Interviewer: The target is a Rieske domain-containing protein from unclassified Candidatus Melainabacteria, with this sequence: MTLQIKIEKSEVNPGEAKSYQIRDVKIVVCNINGEYFALSDICSHDGGELVLTSGKLVEMCQLECPRHGARFDVKTGKAVRMPAVAPIKIYKVKVLNNVLEIEVPDV

The starting nanobody, numbered sequentially along its chain, is: EVQLLESGGGLVQPGGSLRLSCAASGRTLGIQSMAWFRQAPGKERELVSEINRVNTQLYADSVKGRFTISRDNSKNTLYLQMNSLKPEDTAVYYCNAKDDYRGIKSDYWGQGTLVTVSS

In silico complex, binder last:
Amino acid sequence: MTLQIKIEKSEVNPGEAKSYQIRDVKIVVCNINGEYFALSDICSHDGGELVLTSGKLVEMCQLECPRHGARFDVKTGKAVRMPAVAPIKIYKVKVLNNVLEIEVPDV
Amino acid sequence: EVQLLESGGGLVQPGGSLRLSCAASGRTLGIQSMAWFRQAPGKERELVSEINRVNTQLYADSVKGRFTISRDNSKNTLYLQMNSLKPEDTAVYYCNAKDDYRGIKSDYWGQGTLVTVSS
């Protein structure tokens, strides 16, 4: 199955992250100064959700796990603070006018 | 109770297009997601596409790029735009709604609409 998200750019403000879920698939969409990024919303440390509904980026560019404080770089998905060591997946974001399209294959 | 009524099925040539509709009525406030399933003769029912309240969409690989699911909340209507139709798309298409009312989860199904893709 392929997960596809179509949302307006205004749904995610600069410095914010917003979670999107359907079935067992959960992703987070982040806005860094008007540039949009999409990542798995599943912490590589404990398998829990990184963002429950919406949240704010740490240091302008990182996601922080609310349970143990692991951090991930939004642009690359790399773990940047313990206890996480493995990266999380990142996904392509297409911008079409005022709409974001995010495609997650092989879900 | 939620009632689902599909429409828009019919006979179409390969390469053609159809738009299916599913009107939802009754107690619709608890609907969390809606989906299209299909069942071809002699085959099991399969998920075609699903959409939730915030426009997160799933597609079967066999229809990705050809079919588009959408929802009009003002009309409580689910759509499936089917382009570049192939004979293997021939099936009865069913509308499904997943409901959650105060923690009670229910599935509702329409009666189906037949799509035939043939020369």
């Amino acid at each position: 199955m392929t997960l596809q998200i179509k949302i307006e750019k205004s749904e995610v403000n600069p410095g914010e992250a917003k979670s999107y879920q359907i079935r067992d698939v959960k992703i987070v969409v982040c806005n860094i100064n008007g540039e949009y990024f999409a990542l798995s919303d599943i912490c590589s440390h404990d398998g829990g959700e990184l963002v429950l509904t919406s949240g704010k980026l740490v240091e302008m560019c990182q996601l922080e796990c609310p349970r143990h404080g692991a951090r991930f770089d939004v642009k690359t998905g790399k773990a940047v603070r313990m206890p996480a060591v493995a990266p999380i997946k990142i996904y392509k974001v297409k911008v079409l006018n005022n709409v974001l399209e995010i495609e997650v294959p092989d879900v | 109770e939620v009632q689902l009524l599909e429409s828009g099925g019919g006979l179409v040539q390969p390469g053609g297009s159809l738009r299916l509709s599913c009107a939802a009525s009754g107690r619709t406030l608890g609907i969390q997601s809606m989906a299209w399933f299909r069942q071809a003769p002699g085959k099991e029912r399969e998920l075609v596409s699903e959409i939730n309240r915030v426009n997160t969409q799933l597609y079967a690989d066999s229809v990705k790029g050809r079919f588009t699911i959408s929802r009009d909340n003002s009309k409580n209507t689910l759509y499936l735009q089917m382009n570049s139709l192939k004979p293997e798309d021939t099936a009865v298409y069913y509308c499904n709604a997943k409901d959650d009312y105060r923690g009670i989860k229910s599935d509702y199904w329409g009666q189906g609409t037949l799509v035939t893709v043939s020369s």

Designer: All the structures and outcomes here are predicted by computation, and none is measured.

Interviewer: The first trial is Q57N. The binder's Gln57, in CDR2, grazes target Gln4 and Lys6. Is predicted binding weaker or stronger?

Designer: Much weaker, with no reliable pose. Asparagine keeps the amide on a shorter side chain, and such faint contacts don't explain the drop. The starting design remains the baseline.

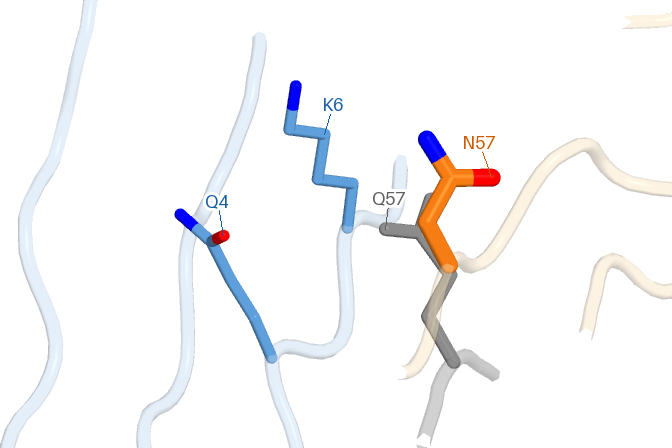
Q57N beside target Gln4 and Lys6, with the old side chain gray, the new one orange and target residues blue. Throughout, dashed lines are the polar contacts of just the one model drawn; the text goes by what most predictions agree on, which may be fewer bonds.

Interviewer: In CDR2, Leu58 rests against target Leu3, Ile22 and Arg23. Is the L58F variant predicted to hold on as well as before?

Designer: No, far less well, so we keep leucine. The variant has no dependable placement. A rigid aromatic ring may not fit where leucine does.

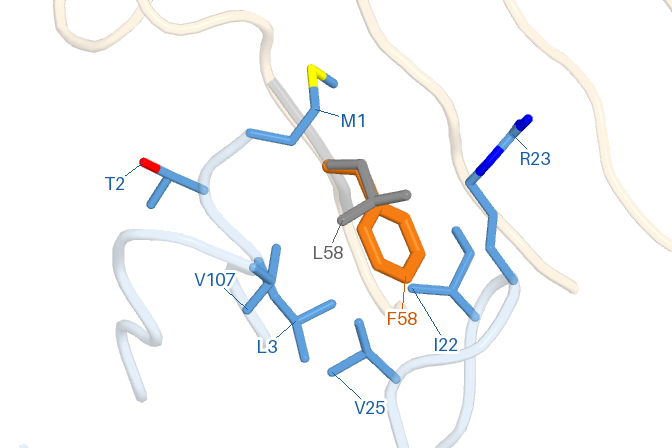
L58F overlaid on the earlier pose, near target Leu3, Ile22 and Arg23.

Interviewer: E50P and Y59D come together in CDR2. Glu50 lies against target Ile22 and forms a salt bridge with Arg23, while Tyr59 brushes target Thr2 and Gln4. The predicted effect on binding?

Designer: Decline, a steep one, and neither is kept. No convincing pose emerges. Proline could distort the binder's strand, and aspartate replaces a broad ring with a charge, but I can't separate their effects.

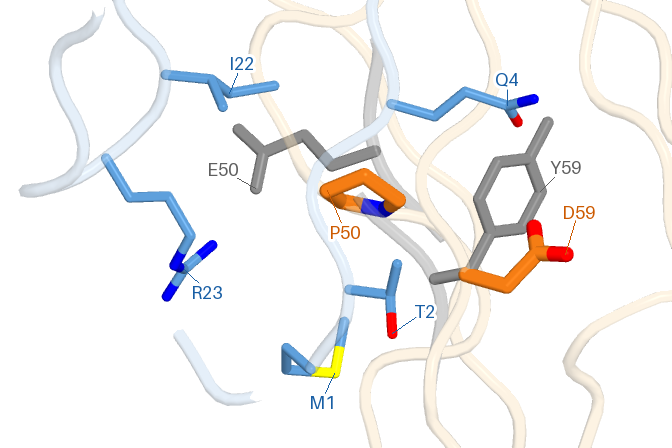
E50P and Y59D overlaid on the earlier pose, near target Thr2, Gln4, Ile22 and Arg23.

Interviewer: L58Y replaces that same leucine against target Leu3, Ile22 and Arg23. Weaker or stronger in the prediction?

Designer: Far weaker, again without a trustworthy pose, so the baseline stands. Tyrosine and phenylalanine fare alike, which points to the ring more than the hydroxyl.

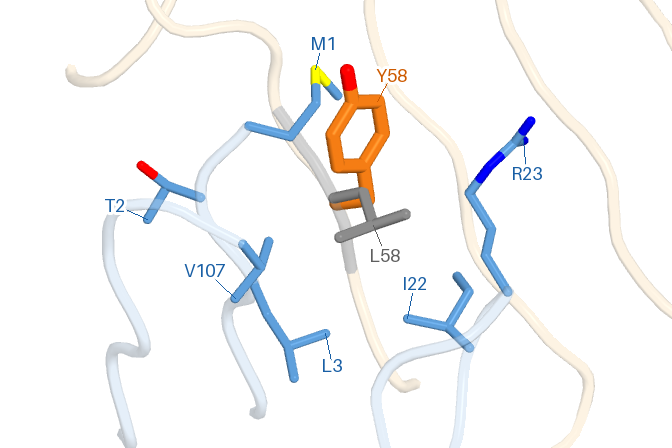
L58Y overlaid on the earlier pose, near target Leu3, Ile22 and Arg23.

Interviewer: Thr56, in CDR2, only skims target Ile5, Tyr20 and Ile22. With T56V, is the expected hold as good as before?

Designer: Yes, and even better, so this becomes the baseline. Val56 nestles against target Ile7, Tyr20 and Ile22. Valine has nearly threonine's shape, with a methyl in place of the hydroxyl. That probably suits this greasy patch, where a buried hydroxyl would give up water for little return.

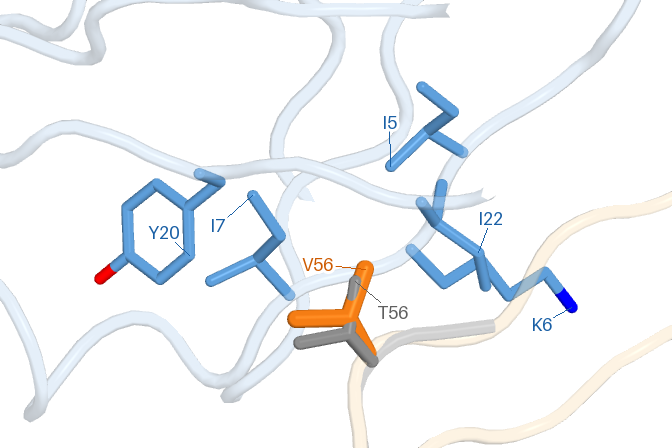
T56V near target Ile7, Tyr20 and Ile22, with the old binder overlaid on the new pose.

Interviewer: K98L and D107E are both in CDR3. Lys98 holds its positive charge near target Arg23, and the binder's Asp107 has no lasting contact. A verdict on the predicted consequence?

Designer: Improvement, and both enter the baseline. Leu98 and Glu107 touch Arg23 only lightly, but the binder's Phe37 now presses against that arginine and its Asn96 hydrogen-bonds to it, while Leu47 and Leu58 lose their contact with it. Removing a repelling charge and lengthening an acidic side chain may each help, but the credit belongs to the pair.

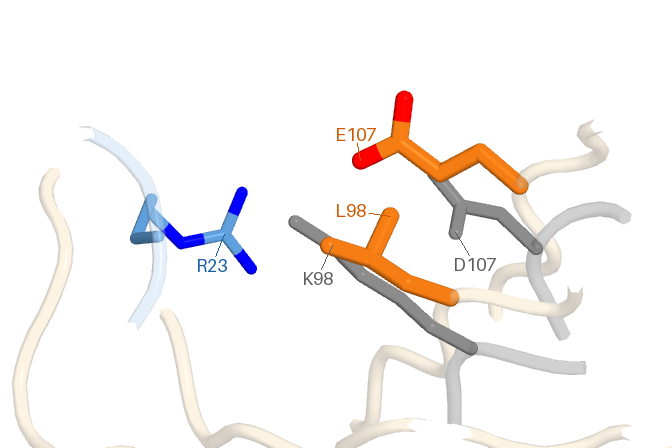
K98L and D107E around target Arg23.

Interviewer: In this baseline, Gln57 makes a backbone-to-backbone hydrogen bond with target Lys6. Is the binder with Q57W predicted to be weaker or stronger?

Designer: Weaker, so it is dropped. Trp57 keeps the bond and leans on target Lys6 and Glu8, and the binder's Asp61 gains a hydrogen bond to target Gln4. These added contacts don't account for the loss, though a large ring may be a poor match for charged neighbours.

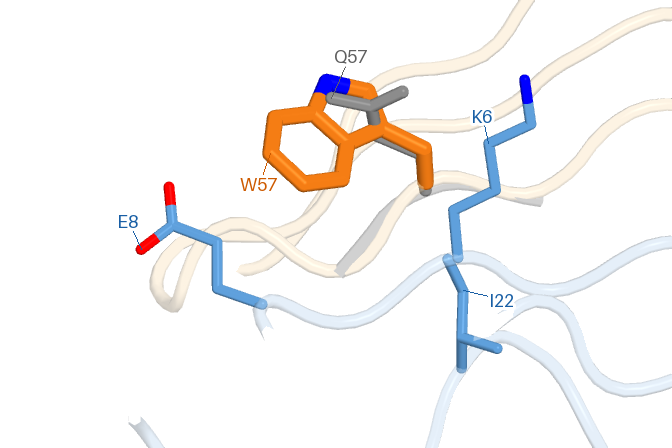
Q57W near target Lys6, Glu8 and Ile22.

Interviewer: Asn96, in CDR3, hydrogen-bonds to target Arg23. Should the N96D variant hold on as well?

Designer: Yes, about as well in the prediction, and the baseline keeps asparagine. Asp96 makes a salt bridge with Arg23. The extra attraction may be offset by the cost of taking a charge out of water.

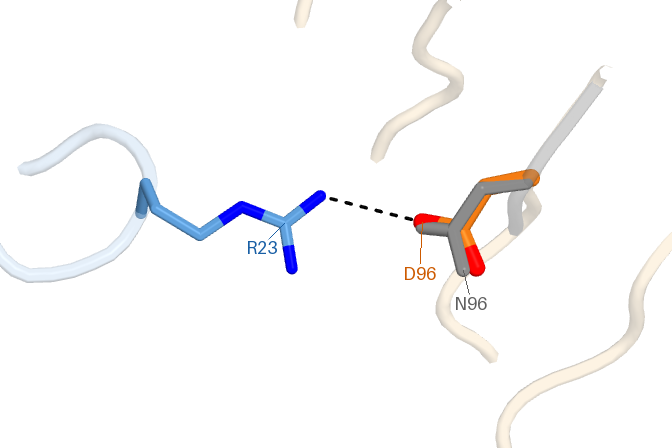
N96D beside target Arg23.

Interviewer: L98I changes a residue in light contact with target Arg23. What is the modelled effect on binding?

Designer: None, essentially, so leucine stays. Ile98 touches the arginine just as lightly, suggesting that the branching of this side chain matters little.

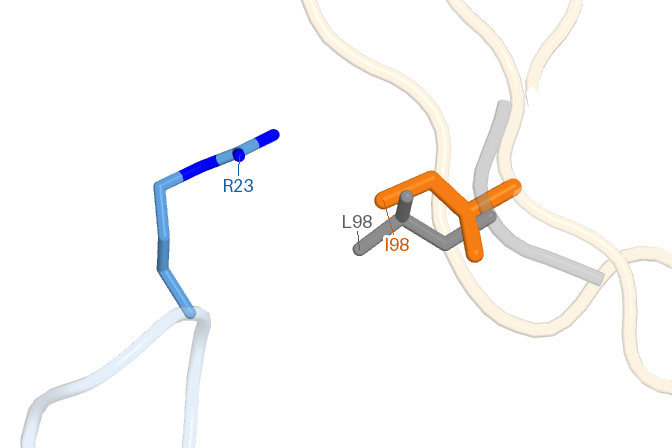
L98I beside target Arg23.

Interviewer: Take A35L with N96T. Ala35, in CDR1, grazes target Arg23, and Asn96 has its hydrogen bond there. Is predicted binding weaker or stronger?

Designer: Much weaker, and both are discarded. Leu35 still only grazes Arg23, and Thr96 makes no consistent contact. The binder's Phe37 and Glu50 stop packing against the arginine, and its Tyr59 loses a backbone hydrogen bond with target Gln4. Crowding by leucine, the missing amide, or both could be unsettling the interface.

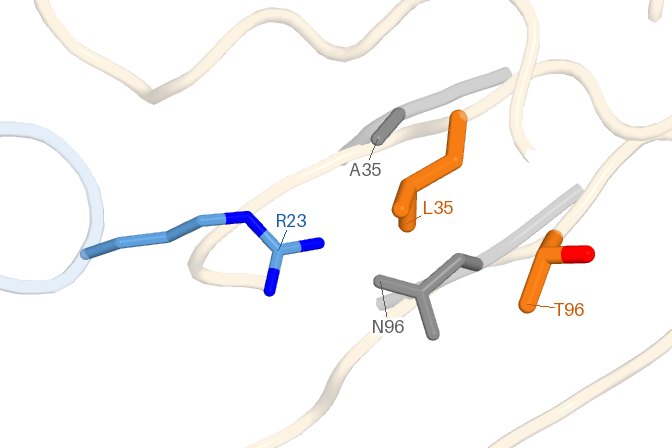
A35L and N96T around target Arg23.

Interviewer: Y59L is paired with N96D. Tyr59 bonds backbone to backbone with target Gln4 and lies against Lys6, while Asn96 hydrogen-bonds to Arg23. Is the expected hold as good as before?

Designer: No, it holds on less well, and the baseline is unchanged. Leu59 keeps the tyrosine's contacts, and Asp96 forms its salt bridge. Since N96D alone makes little difference, Y59L is the likelier cause. Perhaps a flat ring supports the lysine's long chain better, but the contacts don't show why.

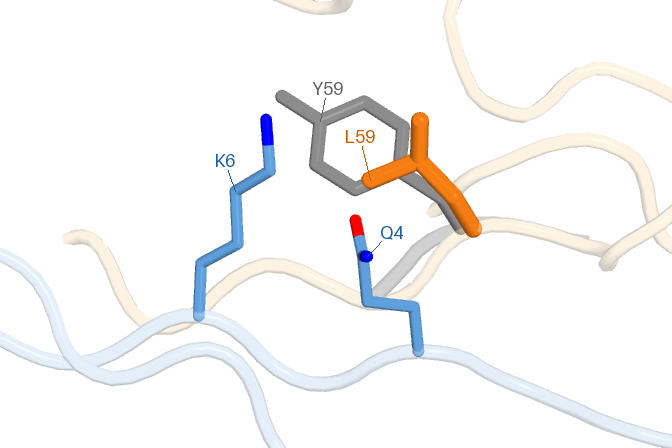
Y59L beside target Gln4 and Lys6.

Interviewer: L58F comes up on the current baseline, where Leu58 sits against target Leu3 and Ile22. A verdict on the predicted result?

Designer: Decline, and a large one, so leucine remains. Again there is no reliable pose. The substitutions elsewhere apparently haven't made room for a ring here.

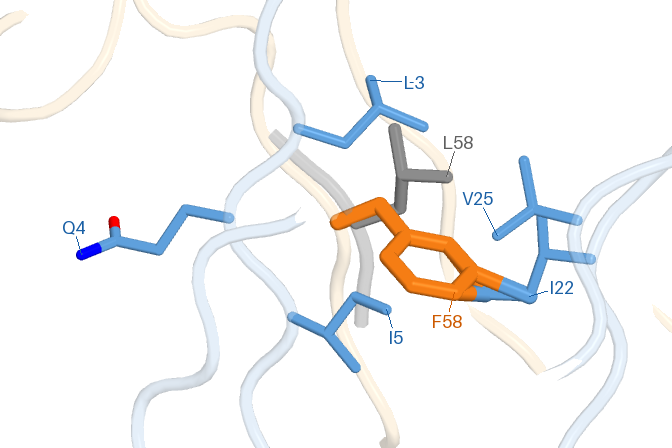
L58F among target Leu3, Gln4, Ile5, Ile22 and Val25.

Interviewer: Asn55, in CDR2, just brushes target Lys6. Is the binder with N55P expected to be weaker or stronger?

Designer: Stronger, and it becomes the baseline. Pro55 itself still only brushes Lys6, but the neighbouring Val54 now settles against target Glu11 and Tyr20. Proline restricts the backbone, so it may hold the loop in a shape that presents that valine to the target.

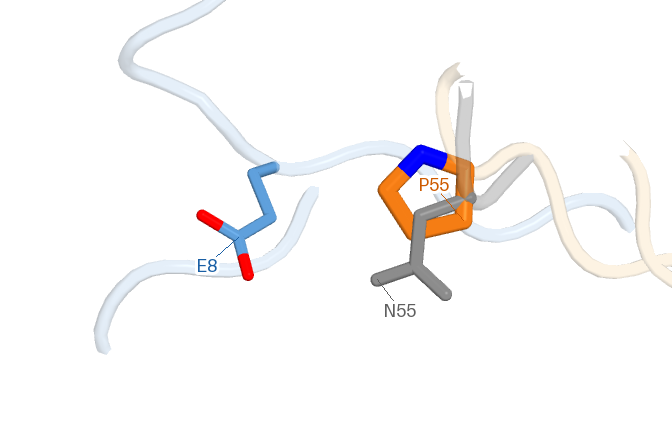
N55P near target Glu8.

Interviewer: Leu98 now rests against target Arg23. Does the L98M variant hold on as well in the prediction?

Designer: Yes, about as well, though it isn't adopted. Met98 has no stable contact, and Arg23 also loses its hydrogen bond with the binder's Asn96 and a salt bridge with Glu107. That suggests these particular contacts are dispensable, or compensated in some way I can't see.

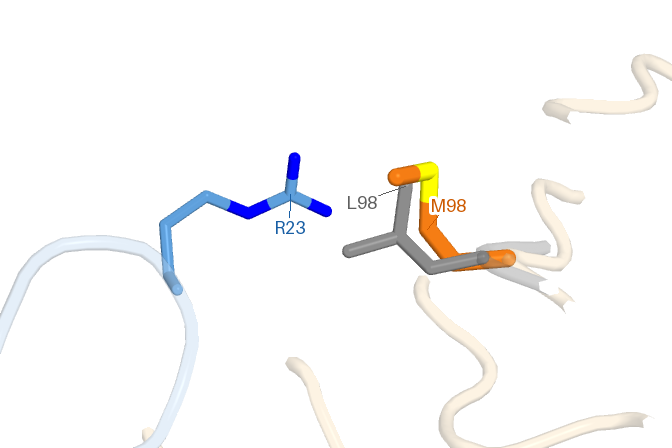
L98M near target Arg23.

Interviewer: N52S and Y59F come together in CDR2. Asn52 hydrogen-bonds to the backbone of target Gln21 and touches Ile22, while Tyr59 has its backbone bond to Gln4 and its contact with Lys6. The predicted consequence?

Designer: Decline, a sharp one, and we keep neither. Phe59 preserves the tyrosine's contacts, but Ser52 has no lasting ones, and the binder's Val54 leaves target Glu11. Serine may be too short to anchor the loop. Still, neither substitution appears alone, so the lost tyrosine hydroxyl could matter too.

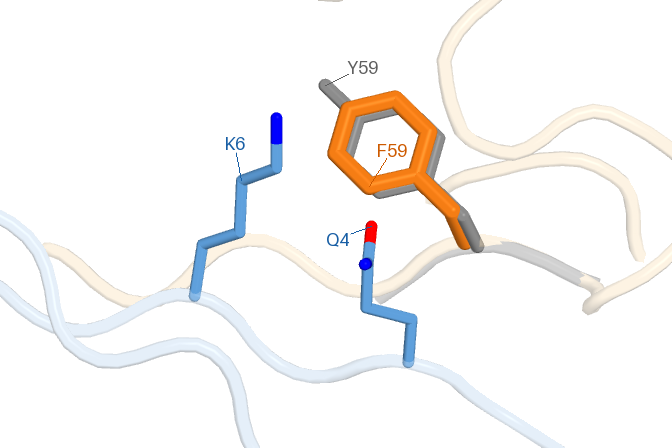
Y59F beside target Gln4 and Lys6.

Interviewer: Glu50 lies against target Ile22 and Arg23 and is salt-bridged to the arginine. With E50A, is predicted binding weaker or stronger?

Designer: Neither, and glutamate stays in the baseline. Ala50 still touches both residues, without the salt bridge. That charge pair seems to add little overall, perhaps because Arg23 has other partners here.

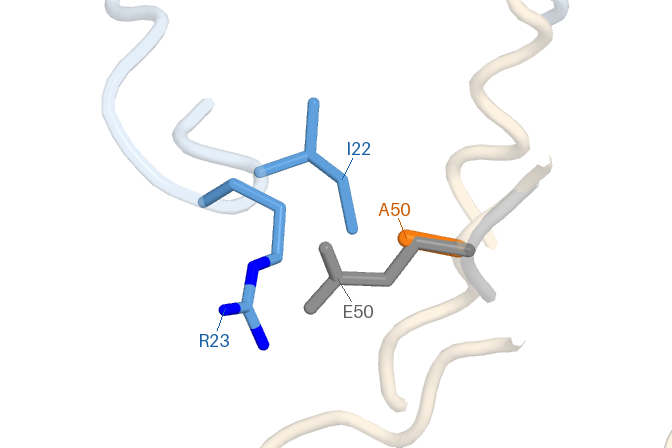
E50A beside target Ile22 and Arg23.

Interviewer: Q57L replaces the glutamine whose backbone bonds to target Lys6. Is the variant expected to hold on as well as before?

Designer: Yes, just about as well, and the baseline stays. Leu57 keeps the bond, which needs no side-chain amide. The position isn't indifferent, though, given the predicted losses with asparagine and tryptophan on earlier baselines. Medium length may suit it.

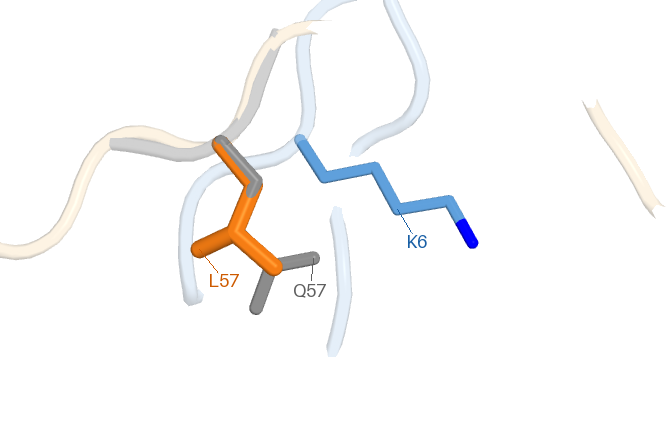
Q57L beside target Lys6.

Interviewer: Which design comes out best overall?

Designer: The one carrying N55P, T56V, K98L and D107E. It has a confidently modelled interface and is predicted to bind far better than the start. Its sequence is: EVQLLESGGGLVQPGGSLRLSCAASGRTLGIQSMAWFRQAPGKERELVSEINRVPVQLYADSVKGRFTISRDNSKNTLYLQMNSLKPEDTAVYYCNALDDYRGIKSEYWGQGTLVTVSS

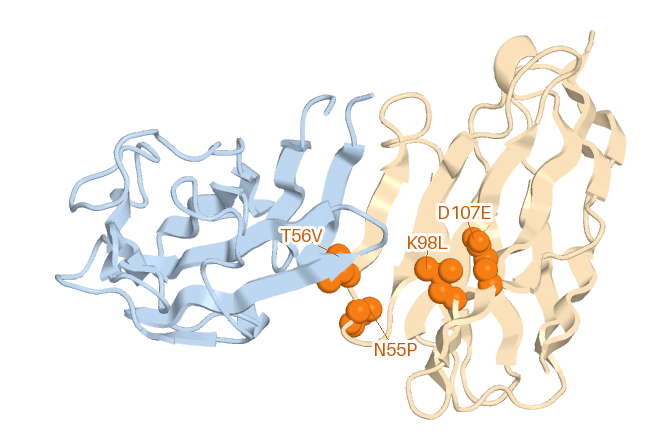
The whole final complex, with the target pale blue, the binder pale orange and side chains that differ from the start as orange spheres.

Interviewer: So what does this target want from a binder?

Designer: The predictions favor an interface led by CDR2. The backbones of binder Gln57, Tyr59 and framework Asp61 pair with target Lys6, Gln4 and Thr2, and framework Lys64 makes a salt bridge with target Glu103. Compact hydrophobic side chains suit the adjoining surface: Val56 against target Ile7, Tyr20 and Ile22, and Leu58 against Leu3 and Ile22. Pro55 seems to position Val54 against target Tyr20. Asn52, bonded to the target's Gln21 backbone, and Tyr59 are safest retained, with glutamine or leucine at binder position 57.

Around target Arg23, they favor neutral or acidic neighbours, here the binder's Phe37, Glu50, Asn96, Leu98 and Glu107, although no single salt bridge there looks essential. They most clearly disfavor an aromatic ring at binder position 58, and also asparagine or tryptophan at 57. More tentatively, because these changes come in pairs, they argue against lysine at 98, proline at 50, leucine at 35 and threonine at 96.